The binder covers a largely helical face of its target, a transcriptional regulator from Staphylococcus. The surface is mostly polar: glutamines and asparagines lie around a tyrosine, next to a short loop and a helical stretch carrying aspartates. The binder is a nanobody of 113 residues, numbered sequentially along the chain rather than by an antibody scheme. All structures and outcomes described here are computed predictions, and none has been measured.

Target sequence: MDSQSIFNHLTAIYRPYTKFFQPVFEEFDVYPAQWLVLKDIAQNAPTTLVQISKRRAIEKPTTRKILKVLSDKSLLTIELGEDKREKLLSFSEKGQQLYGAINTRICDVQDKIIENTGLSDDELNYAIQVIQKIHEQIINMEE

Starting nanobody: QVQLVESGGGLVQPGRSLRLSCAASGYNFSFANVAWYRQAPGKQRELVASIRGDGKTKYADSVKGRFTISRDNGKNTVYLQMNSLKPEDTAVYYCNVINSSYWGQGTQVTVSS

Here is the predicted structure of the unmutated complex.
């Protein structure tokens, strides 16, 4: 199997896939970059601006602007860390509700895409394992 | 601070039932997509069942018709009812908020005669 083929297919999926979420993002008045930050907080809270910026590969000034918008909408709770040098971010109750609503709509789109492929659970589980191993290898090489 | 606590595991004979509970504190399960995973010794962790915030459920083929996932929002708890247990169901069962770092410590289920 040609290594280039794996990465060509991964990149080819991304833009068509994200287009299916445009109506969801418009319904909830959320931009794609804001959604990436919301999802990161859902996965990793309590977390920090620096950690979000690193995981999502979004520059710190851009991450700060996004977090300010989310905070101005009362979607975040902010606490000082143990030594008061960092702000710890988590969802507020309102933030959890918004994330949950958007995520439900995202899941419906994902389920429809997968159902239409006819792929088995075994095939899907294999694909997940492959992508996870490649992802872990890339992360390890950064260190 | 988010904590997930699994309970209800134990040693049972084949054909018997167990009910697992996953209680959350610091996190509202009402909107969450929650899953049960299991990991047998020397095997990879596998998805057993999931329940979405809207109540939609999914099951692994190996447990369909035998296991039922449910949620009690009043108790902030998700359950896994495991009927007709088989030796191959022996594993540590973990509760997880899907796509998050929030995991319980696991509860052991052992099915043997």
């Amino acid at each position: 199997m040609d290594s280039q083929s794996i990465f060509n297919h991964l990149t080819a999926i991304y833009r068509p896939y994200t287009k299916f979420f445009q109506p969801v993002f418009e319904e909830f008045d959320v931009y794609p970059a804001q959604w990436l930050v919301l999802k990161d907080i859902a996965q990793n809270a309590p977390t920090t601006l620096v950690q979000i910026s690193k995981r999502r590969a979004i520059e710190k000034p851009t991450t700060r602007k996004i977090l300010k918008v989310l905070s101005d909408k009362s979607l975040l709770t902010i606490e000082l860390g143990e030594d008061k040098r960092e702000k710890l971010l988590s969802f507020s109750e309102k933030g959890q509700q918004l994330y949950g609503a958007i995520n439900t709509r995202i899941c419906d789109v994902q389920d429809k895409i997968i159902e239409n492929t006819g792929l088995s659970d075994d095939e899907l589980n294999y694909a997940i394992q492959v992508i996870q191993k490649i992802h872990e290898q890339i992360i390890n090489m950064e260190e | 601070q988010v904590q997930l606590v699994e309970s209800g595991g134990g040693l049972v004979q084949p054909g018997r039932s167990l009910r697992l509970s996953c209680a959350a504190s610091g996190y509202n399960f009402s909107f969450a997509n929650v899953a049960w995973y299991r990991q047998a010794p020397g095997k990879q962790r596998e998805l057993v069942a999931s329940i979405r915030g809207d109540g939609k459920t999914k099951y692994a083929d190996s447990v369909k018709g035998r296991f039922t996932i449910s949620r009690d929002n009043g108790k902030n708890t998700v359950y896994l009812q495991m009927n007709s247990l088989k030796p191959e169901d022996t594993a540590v069962y973990y509760c997880n908020v899907i796509n998050s770092s929030y995991w319980g410590q696991g509860t052991q289920v052992t099915v043997s005669s």

In the starting model, the binder's CDR1 lies against target residues Glu93, Gln96 and Gln97. CDR2 offers Arg52, Lys56 and Lys58 to the target's Asp108 and Asp111, while CDR3 runs along the target's Gln43 and Ala45. Each variant is made from the baseline, the best design so far, and compared with it. Mutations always refer to the binder.

The first variant, Y102N, scores below the baseline. The binder's Tyr102, in CDR3, rests against target Ala45 and hydrogen-bonds to its backbone. With asparagine there, no reliable pose emerges. The shorter amide may be unable to replace the reach and surface of the ring, but there is no dependable structure to confirm this. Tyr102 stays.

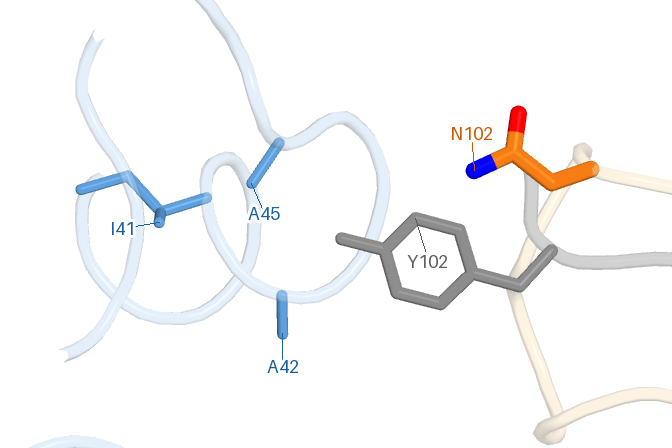
Y102N laid onto the earlier design's pose near target Ile41, Ala42 and Ala45, with the old side chain gray, the new one orange and target residues blue. Throughout, dashed lines are the polar contacts of just the one model drawn; the text follows the consensus of the predictions, so the two can differ.

N28T/G55D/I98N scores above the baseline, with a shifted pose. In CDR3, Ile98 makes no steady contact, whereas Asn98 packs against target Ala42 and Tyr99 and forms a backbone hydrogen bond to Gln43. In CDR1, Thr28 gives up the asparagine's bond to target Glu93 but keeps the backbone bond to Gln96 and adds another to that residue. Position 55, in CDR2, has no steady contact before or after. The binder's Ser100 gains a bond to the backbone of target Gln43, while Tyr102 loses its bond to Ala45. The new contacts at position 98 are a plausible source of the gain, though this variant cannot separate the three mutations. All three enter the baseline.

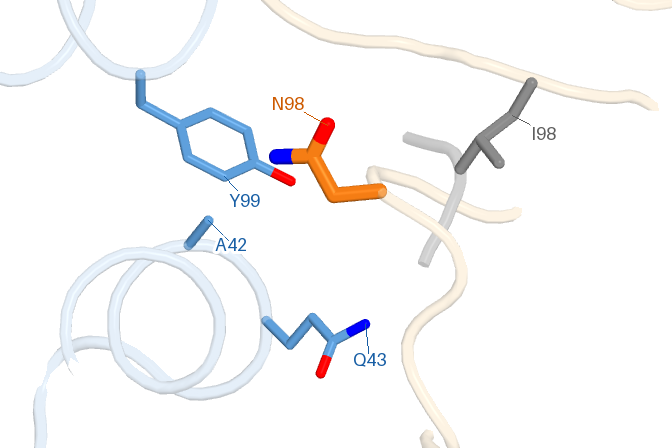
I98N beside target Ala42, Gln43 and Tyr99.

T28H/N98F/S100Q scores far below the baseline and yields no trustworthy pose. It replaces three small polar residues that hydrogen-bond to the target: Thr28 to Gln96, and Asn98 and Ser100 to Gln43. Every replacement is larger, so crowding is a reasonable guess, but no single mutation can be blamed.

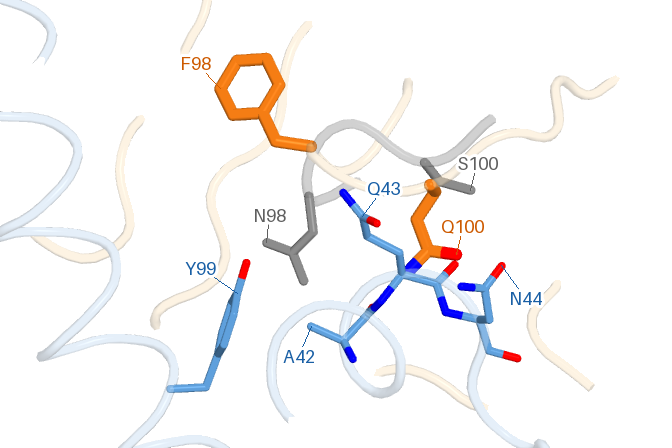
N98F and S100Q laid onto the earlier design's pose, with target Ala42, Gln43, Asn44 and Tyr99.

K56R, in CDR2, scores below the baseline. Lys56 only grazes target Asp111, whereas arginine forms salt bridges with both Asp108 and Asp111. Those contacts look favorable and do not explain the result. The binder also adopts a different pose, so the local gain cannot be judged apart from the rest of the interface. Lysine is kept.

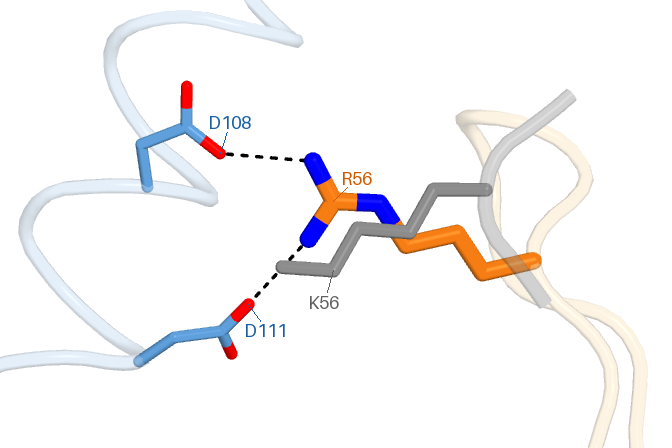
K56R with target Asp108 and Asp111.

The CDR1 pair Y27L/N33A scores about level with the baseline. Tyr27 hydrogen-bonds to the backbone of target Ala42, while leucine, lacking a hydroxyl, makes no steady contact. Asn33 brushes target Asn103 and Cys107, and alanine brushes only Asn103. These contacts appear to matter little in this design, and the baseline is unchanged.

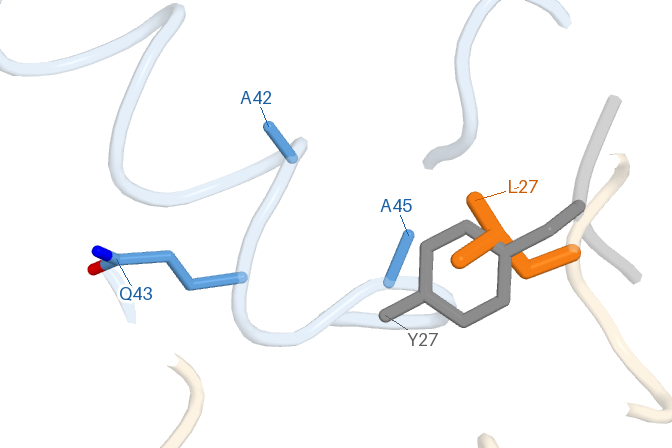
Y27L near target Ala42, Gln43 and Ala45.

With F31I/R52K, the design scores below the baseline. Phe31, in CDR1, lies against target Gln96 and Gln97, but isoleucine retains only Gln97. Lys52 reproduces the arginine's packing against target Cys107 and its salt bridges to Asp108 and Asp111. In CDR3, Asn98 loses contact with target Ala42, and Ser100 loses its bond to the Gln43 backbone. A flat ring may cover the two glutamines better than a branched chain, although either mutation could be responsible.

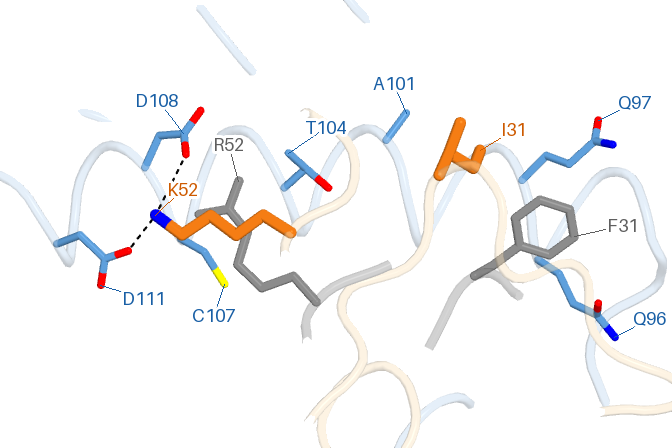
R52K and F31I with target residues including Gln96, Gln97, Cys107, Asp108 and Asp111.

N98D also scores below the baseline. Aspartate is nearly the same shape as asparagine, yet it keeps only a faint contact with target Gln43, losing the backbone bond and the packing against Ala42 and Tyr99. The pose shifts: the binder's Tyr27 picks up Gln43, Phe31 trades Gln97 for Tyr99, and Asn99 loses its backbone bond to Gln43. A likely reason is that a charged group is costly to shield from water against these uncharged target residues.

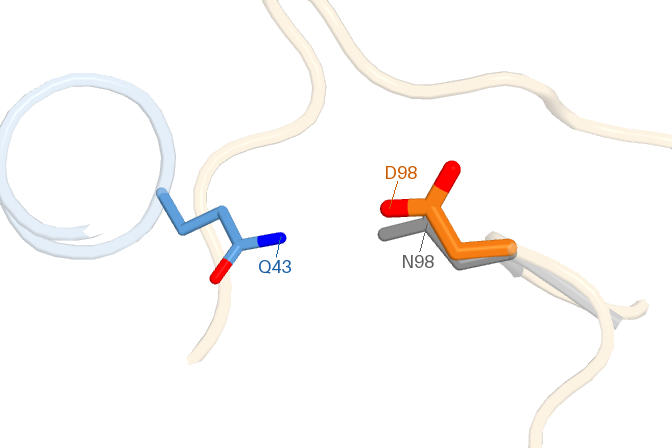
N98D beside target Gln43, with the old binder laid onto the new pose.

F31Y scores above the baseline. The ring still lies against target Gln96 and Gln97, and the residue now also packs against Glu93 and hydrogen-bonds to it. Farther away, the binder's Ser101 gains a bond to target Asn44. Because this is a single mutation, the gain belongs to it, most plausibly because the added hydroxyl supplies a donor for the carboxylate without sacrificing the aromatic surface. Tyr31 joins the baseline.

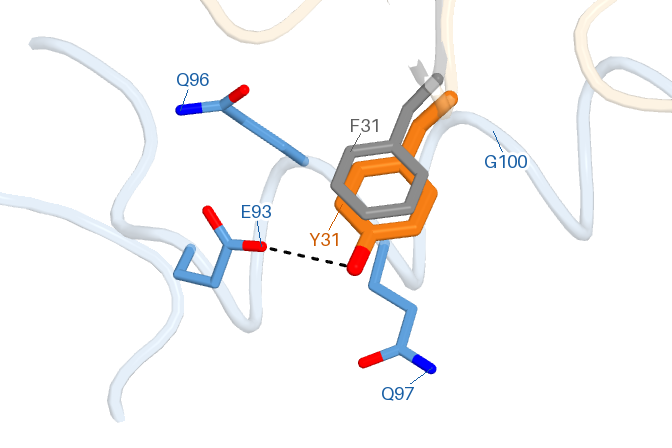
F31Y with target Glu93, Gln96, Gln97 and Gly100.

R52K, now on its own, scores below the baseline. Lysine again matches the arginine's contacts with target Cys107, Asp108 and Asp111, so these offer no explanation. The differences lie elsewhere: the binder's Tyr31 loses Glu93 and Ser100 loses its bond to the Gln43 backbone, although Tyr102 regains Ala45. A conservative change in CDR2 can apparently disturb the other two loops.

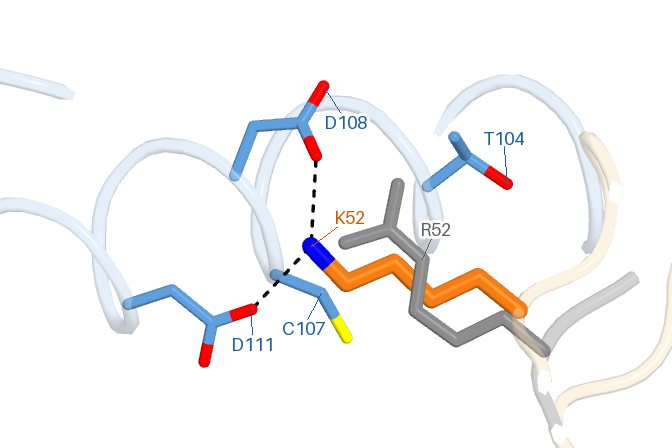
R52K with target Thr104, Cys107, Asp108 and Asp111.

Y31E/N98Q/S100N scores far below the baseline, and the complex cannot be placed with confidence. Glutamate removes the ring that covers target Gln96 and Gln97 and would put a negative charge near Glu93. The other two mutations lengthen CDR3 side chains that sit against target Tyr99 and Gln43. Both repulsion and crowding are possible, and their shares are unknown.

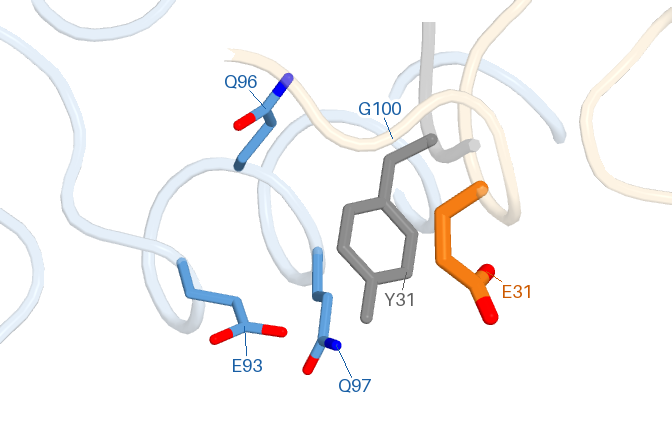
Y31E laid onto the earlier design's pose, with target Glu93, Gln96, Gln97 and Gly100.

Y27I/T28Y scores below the baseline. Tyr27 by now rests against target Gln96, and isoleucine makes no steady contact in its place. Tyr28 packs against Gln96 but lacks the backbone hydrogen bond that threonine makes there. The binder also loses Tyr31's packing against Glu93 and the bonds from Ser100 to Gln43 and Ser101 to Asn44. Moving the ring one position along CDR1 seems to seat the binder less well.

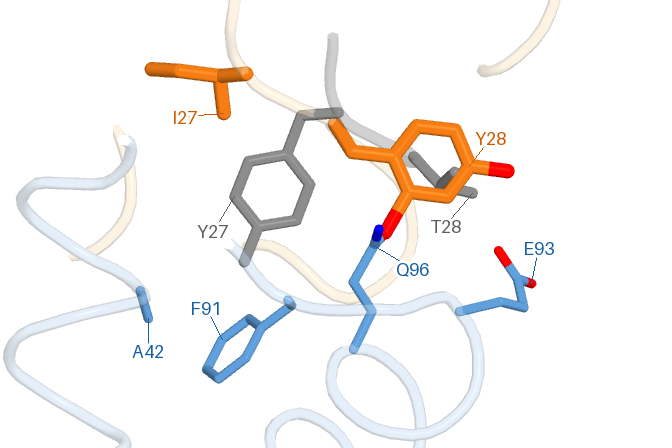
T28Y and Y27I with target Ala42, Phe91, Glu93 and Gln96.

T28N/R52N scores above the baseline. Restoring the original Asn28 keeps the backbone bond to target Gln96 and recovers the hydrogen bond to Glu93. Asn52 only skims target Thr104, giving up the arginine's packing against Cys107 and both salt bridges. Meanwhile the binder's Lys56 forms a salt bridge with Asp108, and Tyr27 packs against target Phe91. These gains may offset the lost contacts, though neither mutation can be credited alone. In this setting, position 52 does not need a positive charge. Both mutations are carried forward.

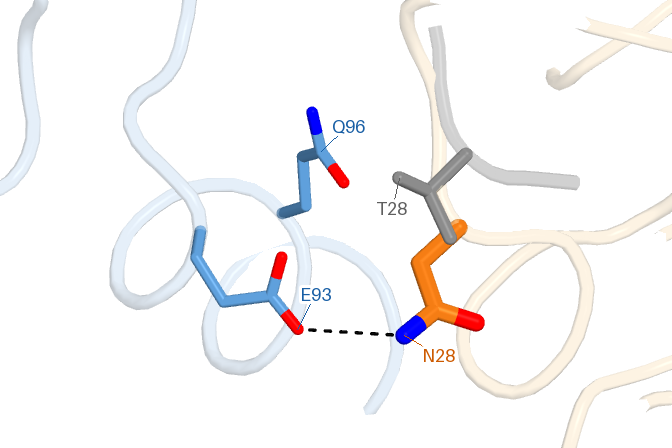
T28N with target Glu93 and Gln96.

A32F, in CDR1, scores below the baseline. Alanine makes no steady contact, whereas phenylalanine packs against target Gln96, Tyr99 and Gly100. The binder's Asn98 also regains contact with Ala42, while Tyr102 loses a bond to the backbone of target Asn44. The contacts do not clearly account for the decline, but the ring may be too bulky to fit without strain.

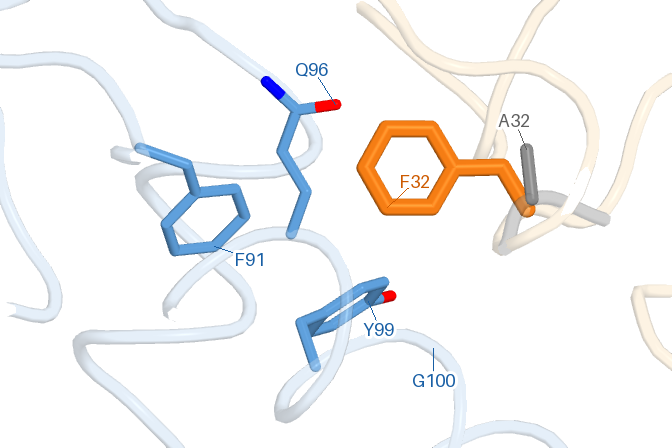
A32F among target Phe91, Gln96, Tyr99 and Gly100.

A32F/S100N likewise scores below the baseline. Phe32 makes the same contacts as before. Asn100 hydrogen-bonds to the backbone of target Ala42, in place of serine's bond to Gln43, and packs against Gln43. The binder's Tyr27 loses Phe91, Tyr102 again loses its bond to Asn44, and Asp54 comes close to the like-charged target Asp108. Since A32F already falls short alone, this shows only that S100N does not rescue it.

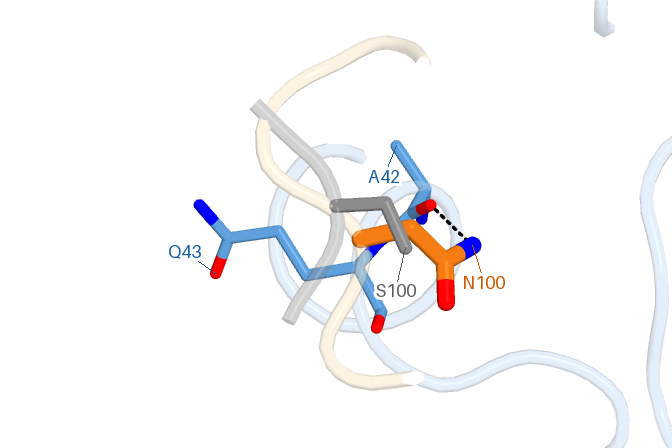
S100N beside target Ala42 and Gln43.

N98I scores far below the baseline. Asn98 packs against target Tyr99, and restoring the starting isoleucine leaves no credible pose. This single mutation shows that the design now depends on asparagine, perhaps because a branched, nonpolar side chain fits this site poorly. The starting design does find a pose with Ile98, so the size of the penalty evidently depends on the surrounding sequence.

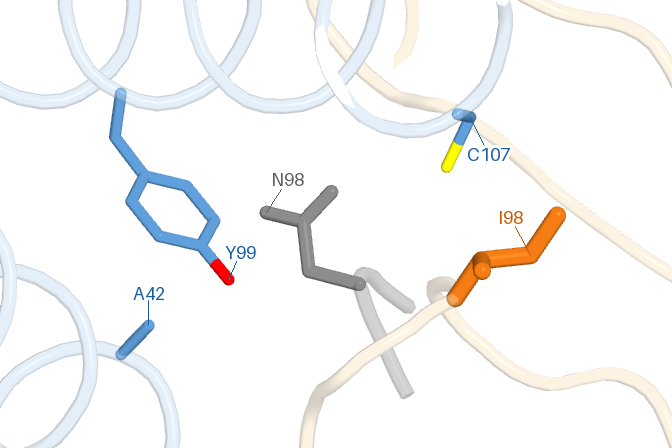
N98I laid onto the earlier design's pose, with target Ala42, Tyr99 and Cys107.

The best design overall is the baseline established by T28N/R52N. It differs from the start by F31Y/R52N/G55D/I98N, position 28 having returned to asparagine. It scores far above the starting design, and its predicted interface is moderately confident.

Final nanobody: QVQLVESGGGLVQPGRSLRLSCAASGYNFSYANVAWYRQAPGKQRELVASINGDDKTKYADSVKGRFTISRDNGKNTVYLQMNSLKPEDTAVYYCNVNNSSYWGQGTQVTVSS

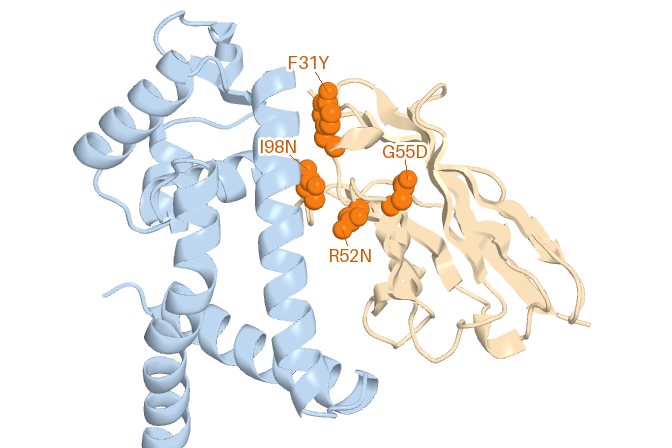
The whole final complex, with the target pale blue, the binder pale orange and side chains that differ from the start as orange spheres.

For this target, the predictions favor a CDR1 that combines aromatic surface with hydrogen-bond donors. Tyr31 covers target Gln96 and Gln97 and bonds to Glu93, Asn28 bonds to Glu93 and Gln96, and Tyr27 rests against Phe91 and Gln96. In CDR3 they favor a small, neutral amide at position 98 against target Tyr99, followed by Ser100, Ser101 and Tyr102 bonding along Gln43 and Asn44, largely to the target's backbone. The clearest single-mutation evidence supports Tyr31 and Asn98.

In CDR2, Lys56 and Lys58 pair with target Asp108 and Asp111, and position 52 can be small and neutral. Framework residues Gln1, Gln44 and Asp61 touch target Pro46, Gln129 and Asp121 respectively, the last a like-charge pairing, but their contributions are untested. The predictions disfavor aspartate or isoleucine at binder position 98, phenylalanine at 32, lysine at 52, arginine at 56 and asparagine at 102. They also warn against enlarging positions 98 and 100 together, and against assuming that extra salt bridges or packing will make a better design.